# Antibody variants against leghemoglobin

Our target is leghemoglobin from Phaseolus vulgaris: GAFTEKQEALVNSSWEAFKGNIPQYSVVFYTSILEKAPAAKNLFSFLANGVDPTNPKLTAHAESLFGLVRDSAAQLRANGAVVADAALGSIHSQKALNDSQFLVVKEALLKTLKEAVGDKWTDELSTALELAYDEFAAGIKKAYA

We start from this antibody Fv, with its heavy chain (HC) and light chain (LC) each numbered sequentially: VH: QVQLQESGPGLVKPSETLSLTCTVSGFSIKYKLLHWVRQAPGKGLEWLGVIFDGGPTEYNTPFTSRLTISVDTSKNQFSLKLSSVTAADTAVYYCAREGFDVVAHWGQGTLVTVSS VL: EIVLTQSPDFQSVTPKEKVTITCRASQSVDIALHWYQQKPDQSPKLLIKHISELVSGIPSRFSGSGSGTDFTLTINSLEAEDAATYYCQQDENMSLTFGQGTKLEIK

The predicted pose of the binder on its target:
Amino acid sequence: GAFTEKQEALVNSSWEAFKGNIPQYSVVFYTSILEKAPAAKNLFSFLANGVDPTNPKLTAHAESLFGLVRDSAAQLRANGAVVADAALGSIHSQKALNDSQFLVVKEALLKTLKEAVGDKWTDELSTALELAYDEFAAGIKKAYA
Amino acid sequence: QVQLQESGPGLVKPSETLSLTCTVSGFSIKYKLLHWVRQAPGKGLEWLGVIFDGGPTEYNTPFTSRLTISVDTSKNQFSLKLSSVTAADTAVYYCAREGFDVVAHWGQGTLVTVSS
Amino acid sequence: EIVLTQSPDFQSVTPKEKVTITCRASQSVDIALHWYQQKPDQSPKLLIKHISELVSGIPSRFSGSGSGTDFTLTINSLEAEDAATYYCQQDENMSLTFGQGTKLEIK
Repeated sequence: GAFTEKQEALVNSSWEAFKGNIPQYSVVFYTSILEKAPAAKNLFSFLANGVDPTNPKLTAHAESLFGLVRDSAAQLRANGAVVADAALGSIHSQKALNDSQFLVVKEALLKTLKEAVGDKWTDELSTALELAYDEFAAGIKKAYA
Repeated sequence: QVQLQESGPGLVKPSETLSLTCTVSGFSIKYKLLHWVRQAPGKGLEWLGVIFDGGPTEYNTPFTSRLTISVDTSKNQFSLKLSSVTAADTAVYYCAREGFDVVAHWGQGTLVTVSS
Repeated sequence: EIVLTQSPDFQSVTPKEKVTITCRASQSVDIALHWYQQKPDQSPKLLIKHISELVSGIPSRFSGSGSGTDFTLTINSLEAEDAATYYCQQDENMSLTFGQGTKLEIK
């Protein structure tokens, strides 16, 4: 069925938890990515010297990604679909991200938000985040085509 | 189609404030790193600064006392103000945006001449 | 305060020849080194990101190499349309630096 008002509200609450300490959660996020995919260091200049929470580019990029996922939930609720940034997709097409890389990011995002939300984490929230992320990722993949 | 377009006065008097706006179409500037770069006639590229909406702003050291970069997400625009200009500030001004983590999308540039 | 120094400042070359442009950073920039092409009266165009990653739509005659502080842009079998000014750029942090530029003219 359609993305529900409750699902959007859950995603919004997780976004607010993330914003409660962006440097901390940025470290959780990128550390999780590098543990599973060490080569990601070679894809992002802000990771070249490790996961440094004082690096404003690192925290800005993390906030961008988590914010875009939150906005994807809002788009799903309002429009039934997500329209991804075509410019972001076209840059990625030269060094195409594969399905495995999108899954590593998904797992890191879910781990990070689970930590940020703490005891309030539920299966309903997890499902809502997966739906929002999957539609966000699908939109980026369409921009490659 | 992604487009960035600079607009503003082409002529500014010495000691006044240079003010430019970058209007963006084809993508949202929300959660993007947004840059201004300039190029004096016959010279190289000079980075001025960057802004992330709601987050950090960084200016090139020589400009920290004179430069303000701002963003208006509702209009999908970001702006440059450079105060107390002199003839040395005559240049083509470019707005630009990072693709993923590298500057990849540039406006066409607008010439600003500082002359009395 | 990372300074990028390019060499040469200017080079006049014959079509089909190999061209090498160097960029030296005053301190390590790791992989945060990129190359741009700018033709007269045009905006800069990203050619190569992260030392050696060719951007979509850029001809394969362009390549990048290097590490740490010493980087090279190579153009194999130069074409007339490659007459332009080339810039290296670093972005290890949010602060960016450009090299002074290398102008290529075709004989």

Every structure and every change in binding here comes from a computer model, and none has been measured.

1. We begin with HC E98N, which is disfavored by the calculation. In the starting design, this CDR-H3 glutamate forms a salt bridge with target K57. Asparagine is shorter and neutral, and with it the model cannot place the antibody reliably. The lost charge may matter, though we have no dependable structure to check. The starting design remains our template, the best design so far, on which the next mutant is built.

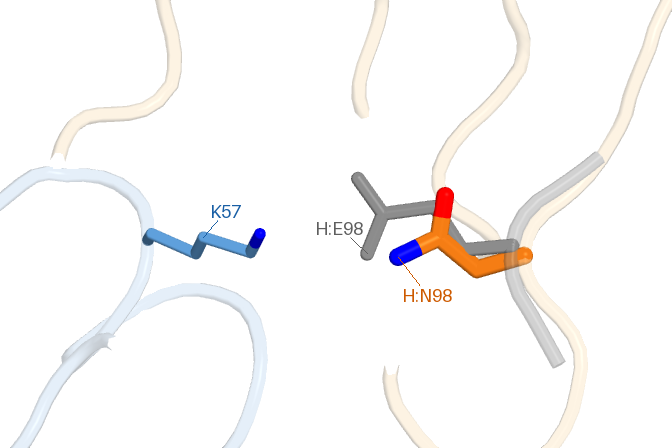
HC E98N is laid onto the template's pose near target K57, with the old side chain gray, the new one orange and the target blue. Here and below, any dashes link polar atoms that lie close in one sampled model; the text follows the consensus of the predictions, so the two can differ.

2. Now take three substitutions in CDR-L2: LC H50S, E53D and V55A. Together they are predicted to be tolerated, with binding about unchanged. LC position 50 only grazes the target before and after. LC E53's packing against target K95 fades to a light touch, and the backbone hydrogen bond from LC V55 to target Q94 disappears. New hydrogen bonds, from HC H105 to target S90 and from LC K49 to the backbone of target L43, may compensate. We keep the template.

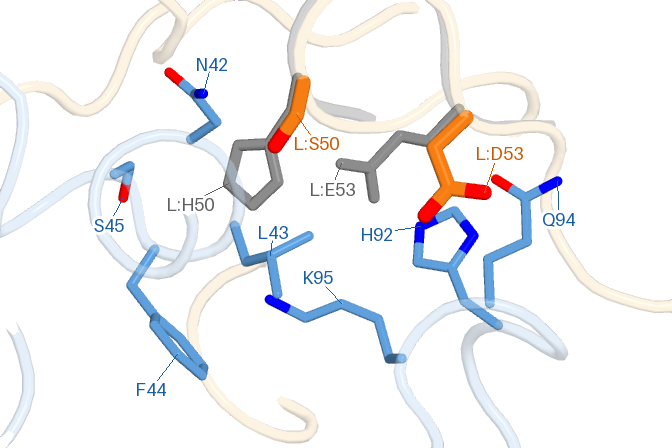
LC E53D and H50S are shown with target residues including L43, H92, Q94 and K95.

3. This mutant combines HC F100K with LC D91S and M94E, and computed binding goes down. In the template, HC F100 rests against target F44, L88 and H92, LC D91 makes a salt bridge with target K57, and LC M94 lies against target P56 and K57. The mutant has no trustworthy binding geometry. Putting charges at two nonpolar contacts could hurt, as could removing the salt bridge, but we cannot separate these effects. None of the substitutions is kept.

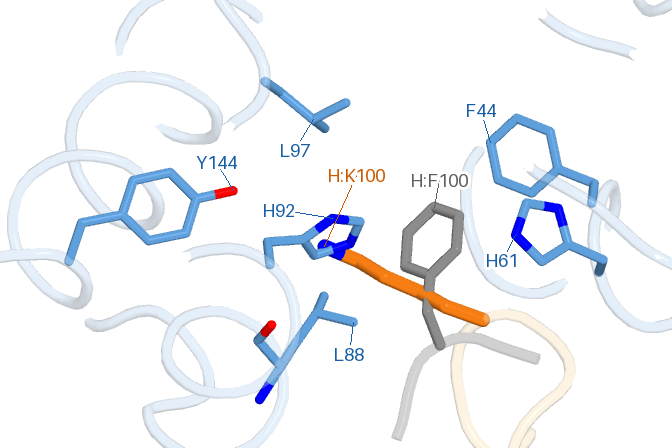
HC F100K is laid onto the template's pose among target residues including F44, H61, L88 and H92.

4. Next come HC Y31I, R97Q and F100Y, a combination predicted to be damaging. HC Y31, in CDR-H1, covers target W15, S64, G67 and L68, and its backbone hydrogen-bonds to S64. Isoleucine offers less surface, glutamine cannot reproduce the salt bridge from HC R97 to target D85, and tyrosine adds a hydroxyl to the largely nonpolar contact at HC position 100. Any of these might contribute, but the modelled complex is too uncertain to say. The template stands.

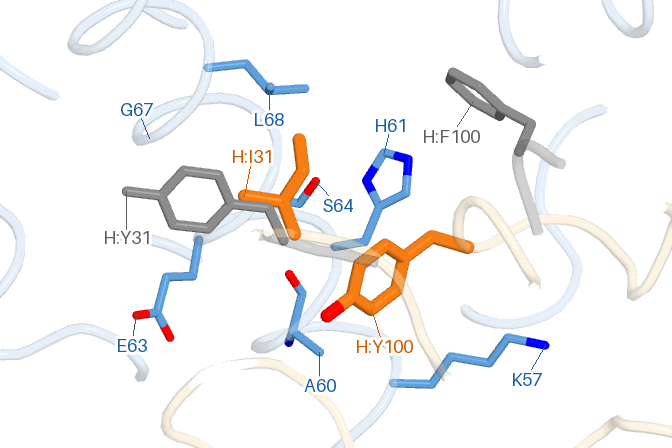
HC F100Y and Y31I are laid onto the template's pose, with target residues including H61, S64, G67 and L68.

5. With LC I31M alone, we expect a weaker binder. This CDR-L1 isoleucine sits against target N42 and S45. Methionine is also hydrophobic, but longer and more flexible, and the model finds no convincing arrangement for the mutant. Hydrophobicity alone seems insufficient here, and isoleucine stays.

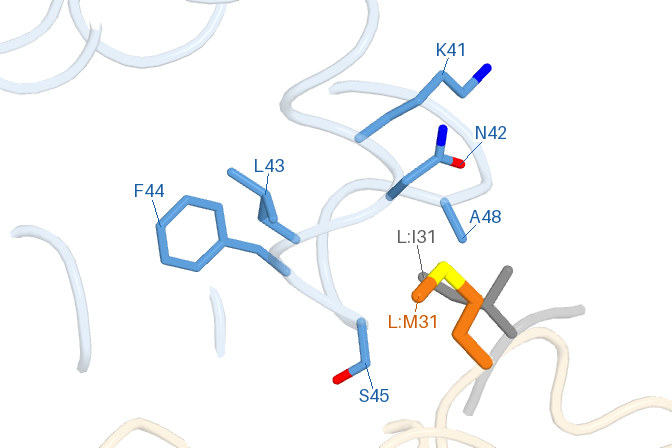
LC I31M appears beside target K41 through S45 and A48.

6. Back in CDR-H3, HC A104Q is computed to be unfavorable. The alanine's methyl group meets target I91, whereas glutamine leaves the antibody's placement uncertain. A plausible reading is that a larger, polar side chain fits poorly against this nonpolar helix residue. We retain alanine.

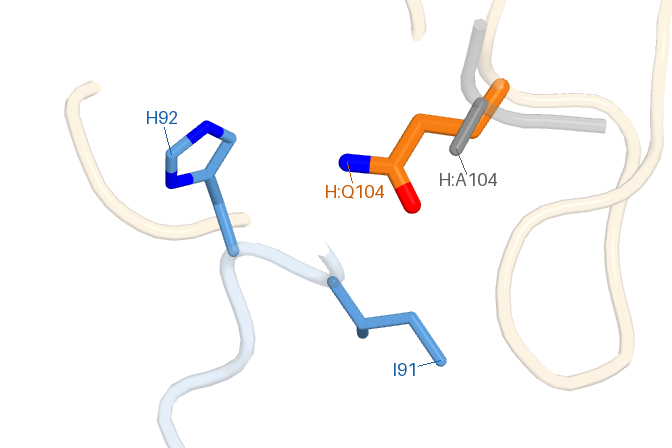
HC A104Q is shown with target I91 and H92.

7. What about LC I31S? The calculation disfavors it. Serine is small and polar, with little of the surface that isoleucine presents to target N42 and S45. Lost packing is a reasonable guess, although no reliable complex emerges to confirm it. The template is unchanged.

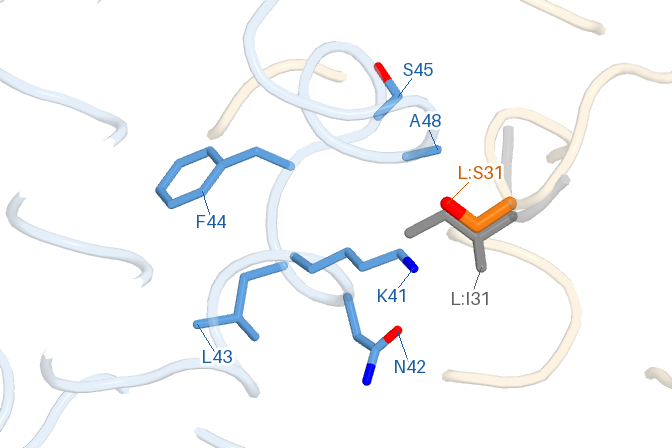
LC I31S is drawn against target K41 through S45 and A48.

8. At the same position, LC I31P is predicted to be damaging. Proline restricts the backbone and removes its amide hydrogen, so it may distort the loop that faces target N42 and S45. Again the model cannot settle on how the partners meet, and we keep isoleucine.

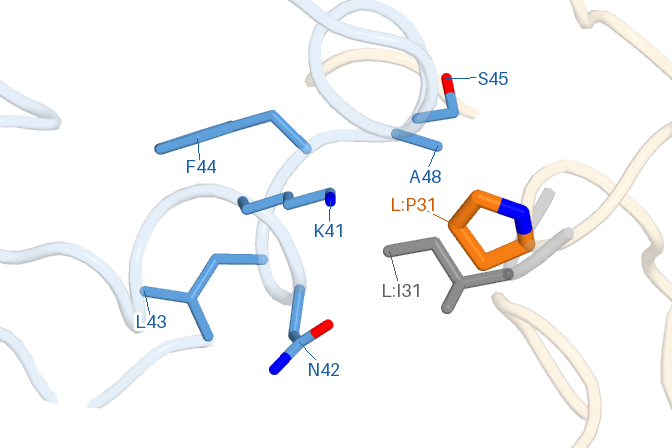
LC I31P is shown near target residues including N42 and S45.

9. We move to CDR-L3 with LC E92K, and computed binding goes up sharply. The glutamate hydrogen-bonds to target N49, while the lysine merely brushes target K57, so look at what happens around it. LC D30 takes over the bond to target N49, LC D91 gains a backbone hydrogen bond to target K57, and HC Y31 reaches target D71. Meanwhile, target K57 loses its salt bridge to HC E98 and its backbone hydrogen bond with HC D101, and HC F27 leaves target D85. The benefit may come from this rearrangement, though the contacts hardly explain its size. This mutant becomes the template.

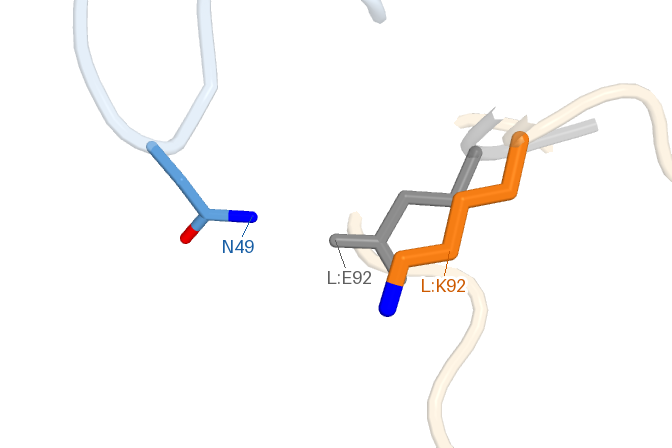
LC E92K is shown with target N49.

10. From that template, LC K92N is expected to give a weaker binder. Asparagine restores the hydrogen bond from LC position 92 to target N49, and LC D30 loses its own. The salt bridge between HC E98 and target K57 returns, and HC F27 and L33 gain packing, without a net benefit. Notice that glutamate and asparagine both engage target N49 and both fare worse than lysine, suggesting that this partner is better left to LC D30. Lysine stays.

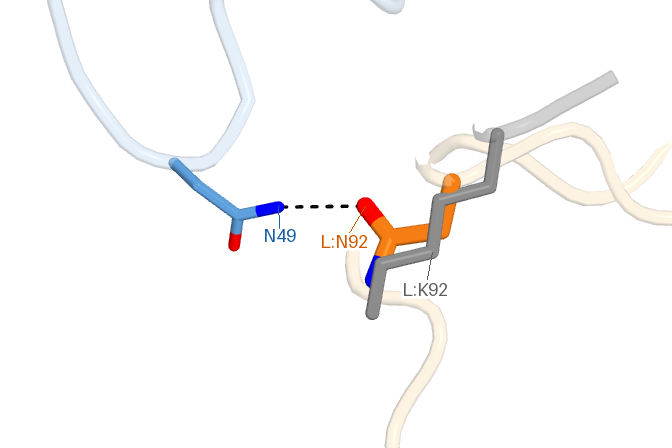
LC K92N appears alongside target N49.

11. Two positions along, LC M94L leaves computed binding about the same. Leucine lies against target P56 and K57 just as methionine does, and HC F27 picks up a contact with target A87. Either hydrophobic side chain appears to serve, so the template keeps its methionine.

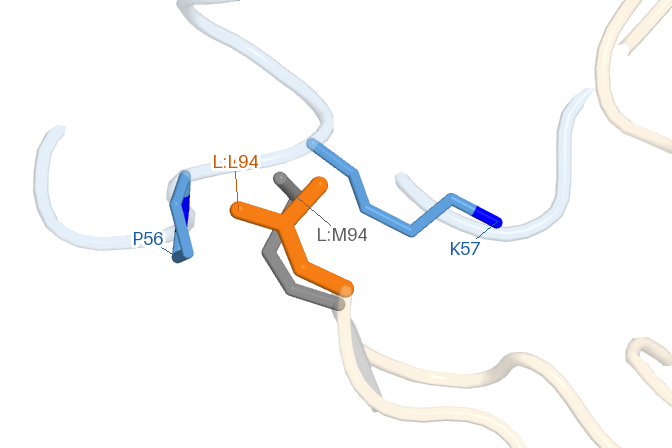
LC M94L is drawn with target P56 and K57.

12. Now consider LC I31Y, which is strongly disfavored by the calculation. A bulky aromatic ring replaces the isoleucine against target N42 and S45, and the model no longer gives a credible complex. Crowding is one possibility. Since methionine, serine and proline also fare poorly, we can infer a preference for isoleucine's compact, branched shape, and we retain it.

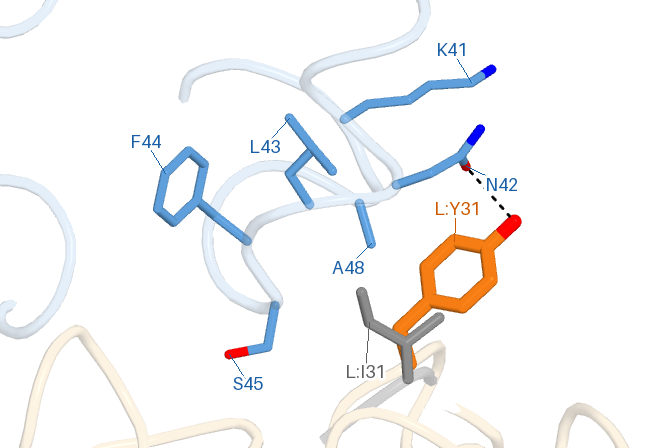
LC I31Y is shown beside target K41 through S45 and A48.

13. In CDR-H2, HC F52D is predicted to be tolerated, with no clear gain or loss. Phenylalanine leans on target E63 and S64. Aspartate gives up that packing and puts a negative charge near the negative target E63. You might expect a penalty, and the contacts do not explain its absence. Perhaps the ring contributes little. The template stays as it is.

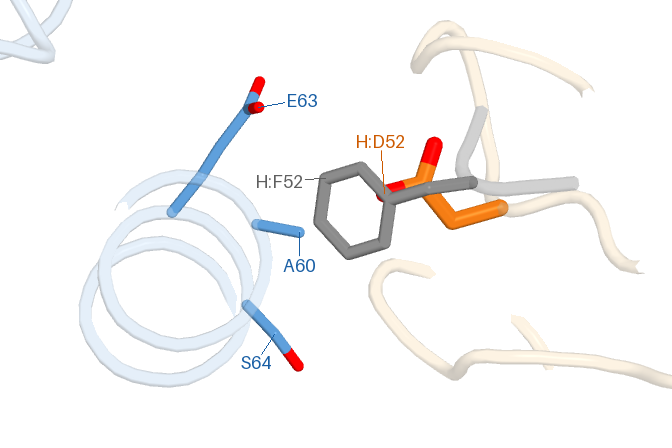
HC F52D is shown with target A60, E63 and S64.

14. At the same site, HC F52Q is computed to be favorable. In place of the ring's contacts with target E63 and S64, glutamine rests on target A60 and hydrogen-bonds to its backbone. HC L33 also gains contact with that alanine. Elsewhere, HC K30 no longer sits close to the like charge of target R70, while HC Y31 loses its packing with target D71. A neutral hydrogen-bond donor seems to suit this helix better than the ring or the acid. We carry this mutant forward as the template.

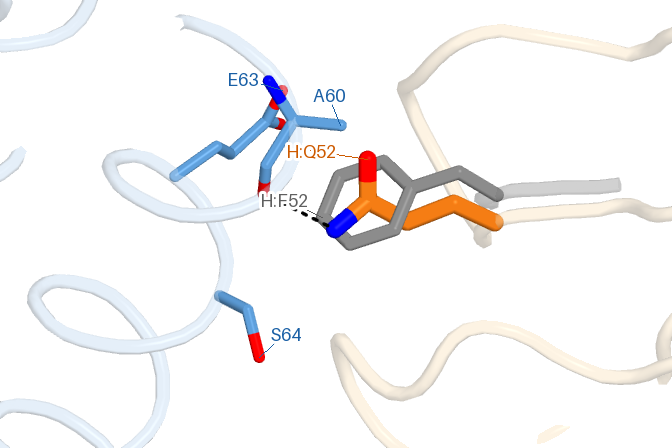
HC F52Q appears near target A60, E63 and S64.

15. At the base of CDR-H3, HC R97H is predicted to be advantageous. Arginine's salt bridge with target D85 goes, and histidine only skims target A87 and I91. However, HC V2 now meets target A86, HC G26 forms a hydrogen bond between its backbone and that of target A86, and HC F27 settles on target A87. LC K49 loses contact with target H92. The shorter side chain may let the neighboring heavy-chain surface approach this helix. This is our new template.

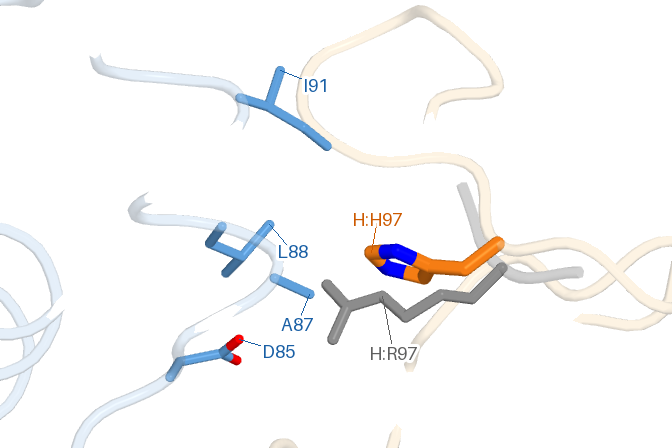
HC R97H is drawn with target D85, A87, L88 and I91.

16. Here HC L33F, D53N and P56K come together, and the calculation favors the mutant. HC F33 keeps leucine's contacts with target A60 and H61 and adds S64. In the template, HC D53 and P56 have no consistent partner on the target. Now HC N53 hydrogen-bonds to the backbone of target A60 and S64 and lies against E63 and S64, while HC K56 forms a salt bridge with target E63. HC Y31 regains target D71, although HC Q52 lets go of target A60 and a salt bridge from HC E98 to target K57 is lost. Removing an acid and adding a base near target E63 makes chemical sense, but we cannot credit any single substitution. All three are kept.

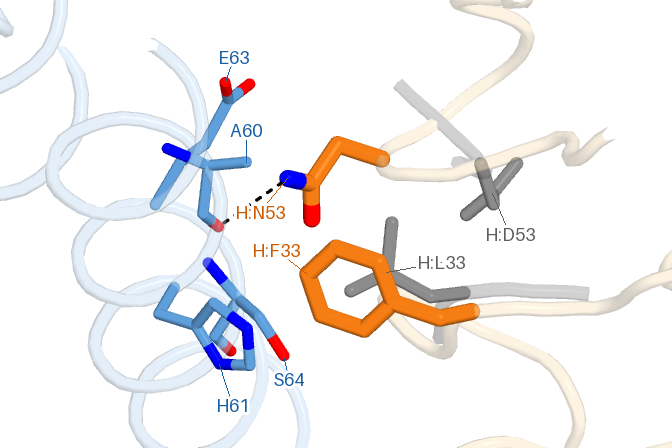
HC L33F and D53N are shown with target A60, H61, E63 and S64.

That last mutant is the best of the series and is expected to be a far stronger binder than the starting design. It carries HC L33F, F52Q, D53N, P56K and R97H with LC E92K, and its interface is modelled with confidence.

Here is its sequence: VH: QVQLQESGPGLVKPSETLSLTCTVSGFSIKYKFLHWVRQAPGKGLEWLGVIQNGGKTEYNTPFTSRLTISVDTSKNQFSLKLSSVTAADTAVYYCAHEGFDVVAHWGQGTLVTVSS VL: EIVLTQSPDFQSVTPKEKVTITCRASQSVDIALHWYQQKPDQSPKLLIKHISELVSGIPSRFSGSGSGTDFTLTINSLEAEDAATYYCQQDKNMSLTFGQGTKLEIK

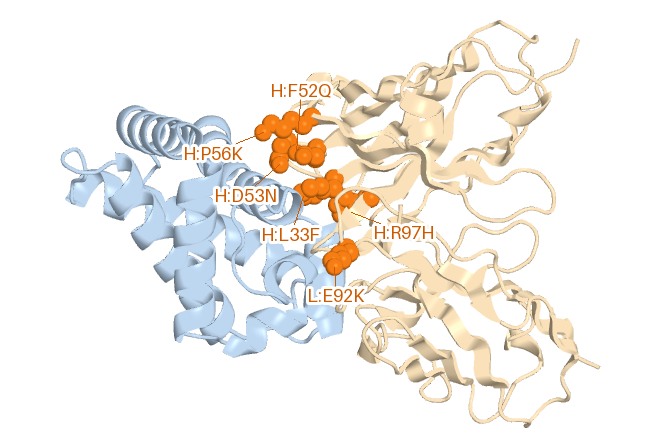
The whole final complex shows the target in pale blue and the binder in pale orange, with side chains that differ from the start as orange spheres.

So what does this target want from a binder? The predictions favor aromatic side chains against its helices: HC Y31 over target W15, G67 and L68, HC F33 over target A60 and H61, and HC F100 over target L88, I91 and H92, although no mutant tests these individually. Complementary charges surround them. HC K30, K32 and K56 pair with target D71, D85 and E63 respectively, HC D101 and LC D91 share target K57, and LC E53 meets target K95. Neutral amides at HC positions 52 and 53 appear to suit the helix around target A60.

The single substitutions point to isoleucine at LC 31, alanine over glutamine at HC 104, and either methionine or leucine at LC 94. They also favor lysine at LC 92 and histidine at HC 97, apparently through contacts made by other residues, so a direct hydrogen bond or salt bridge is not always worth preserving. The predictions argue against reshaping LC I31, against competing with LC D30 for target N49 and, at least in the starting design, against replacing HC E98 with asparagine.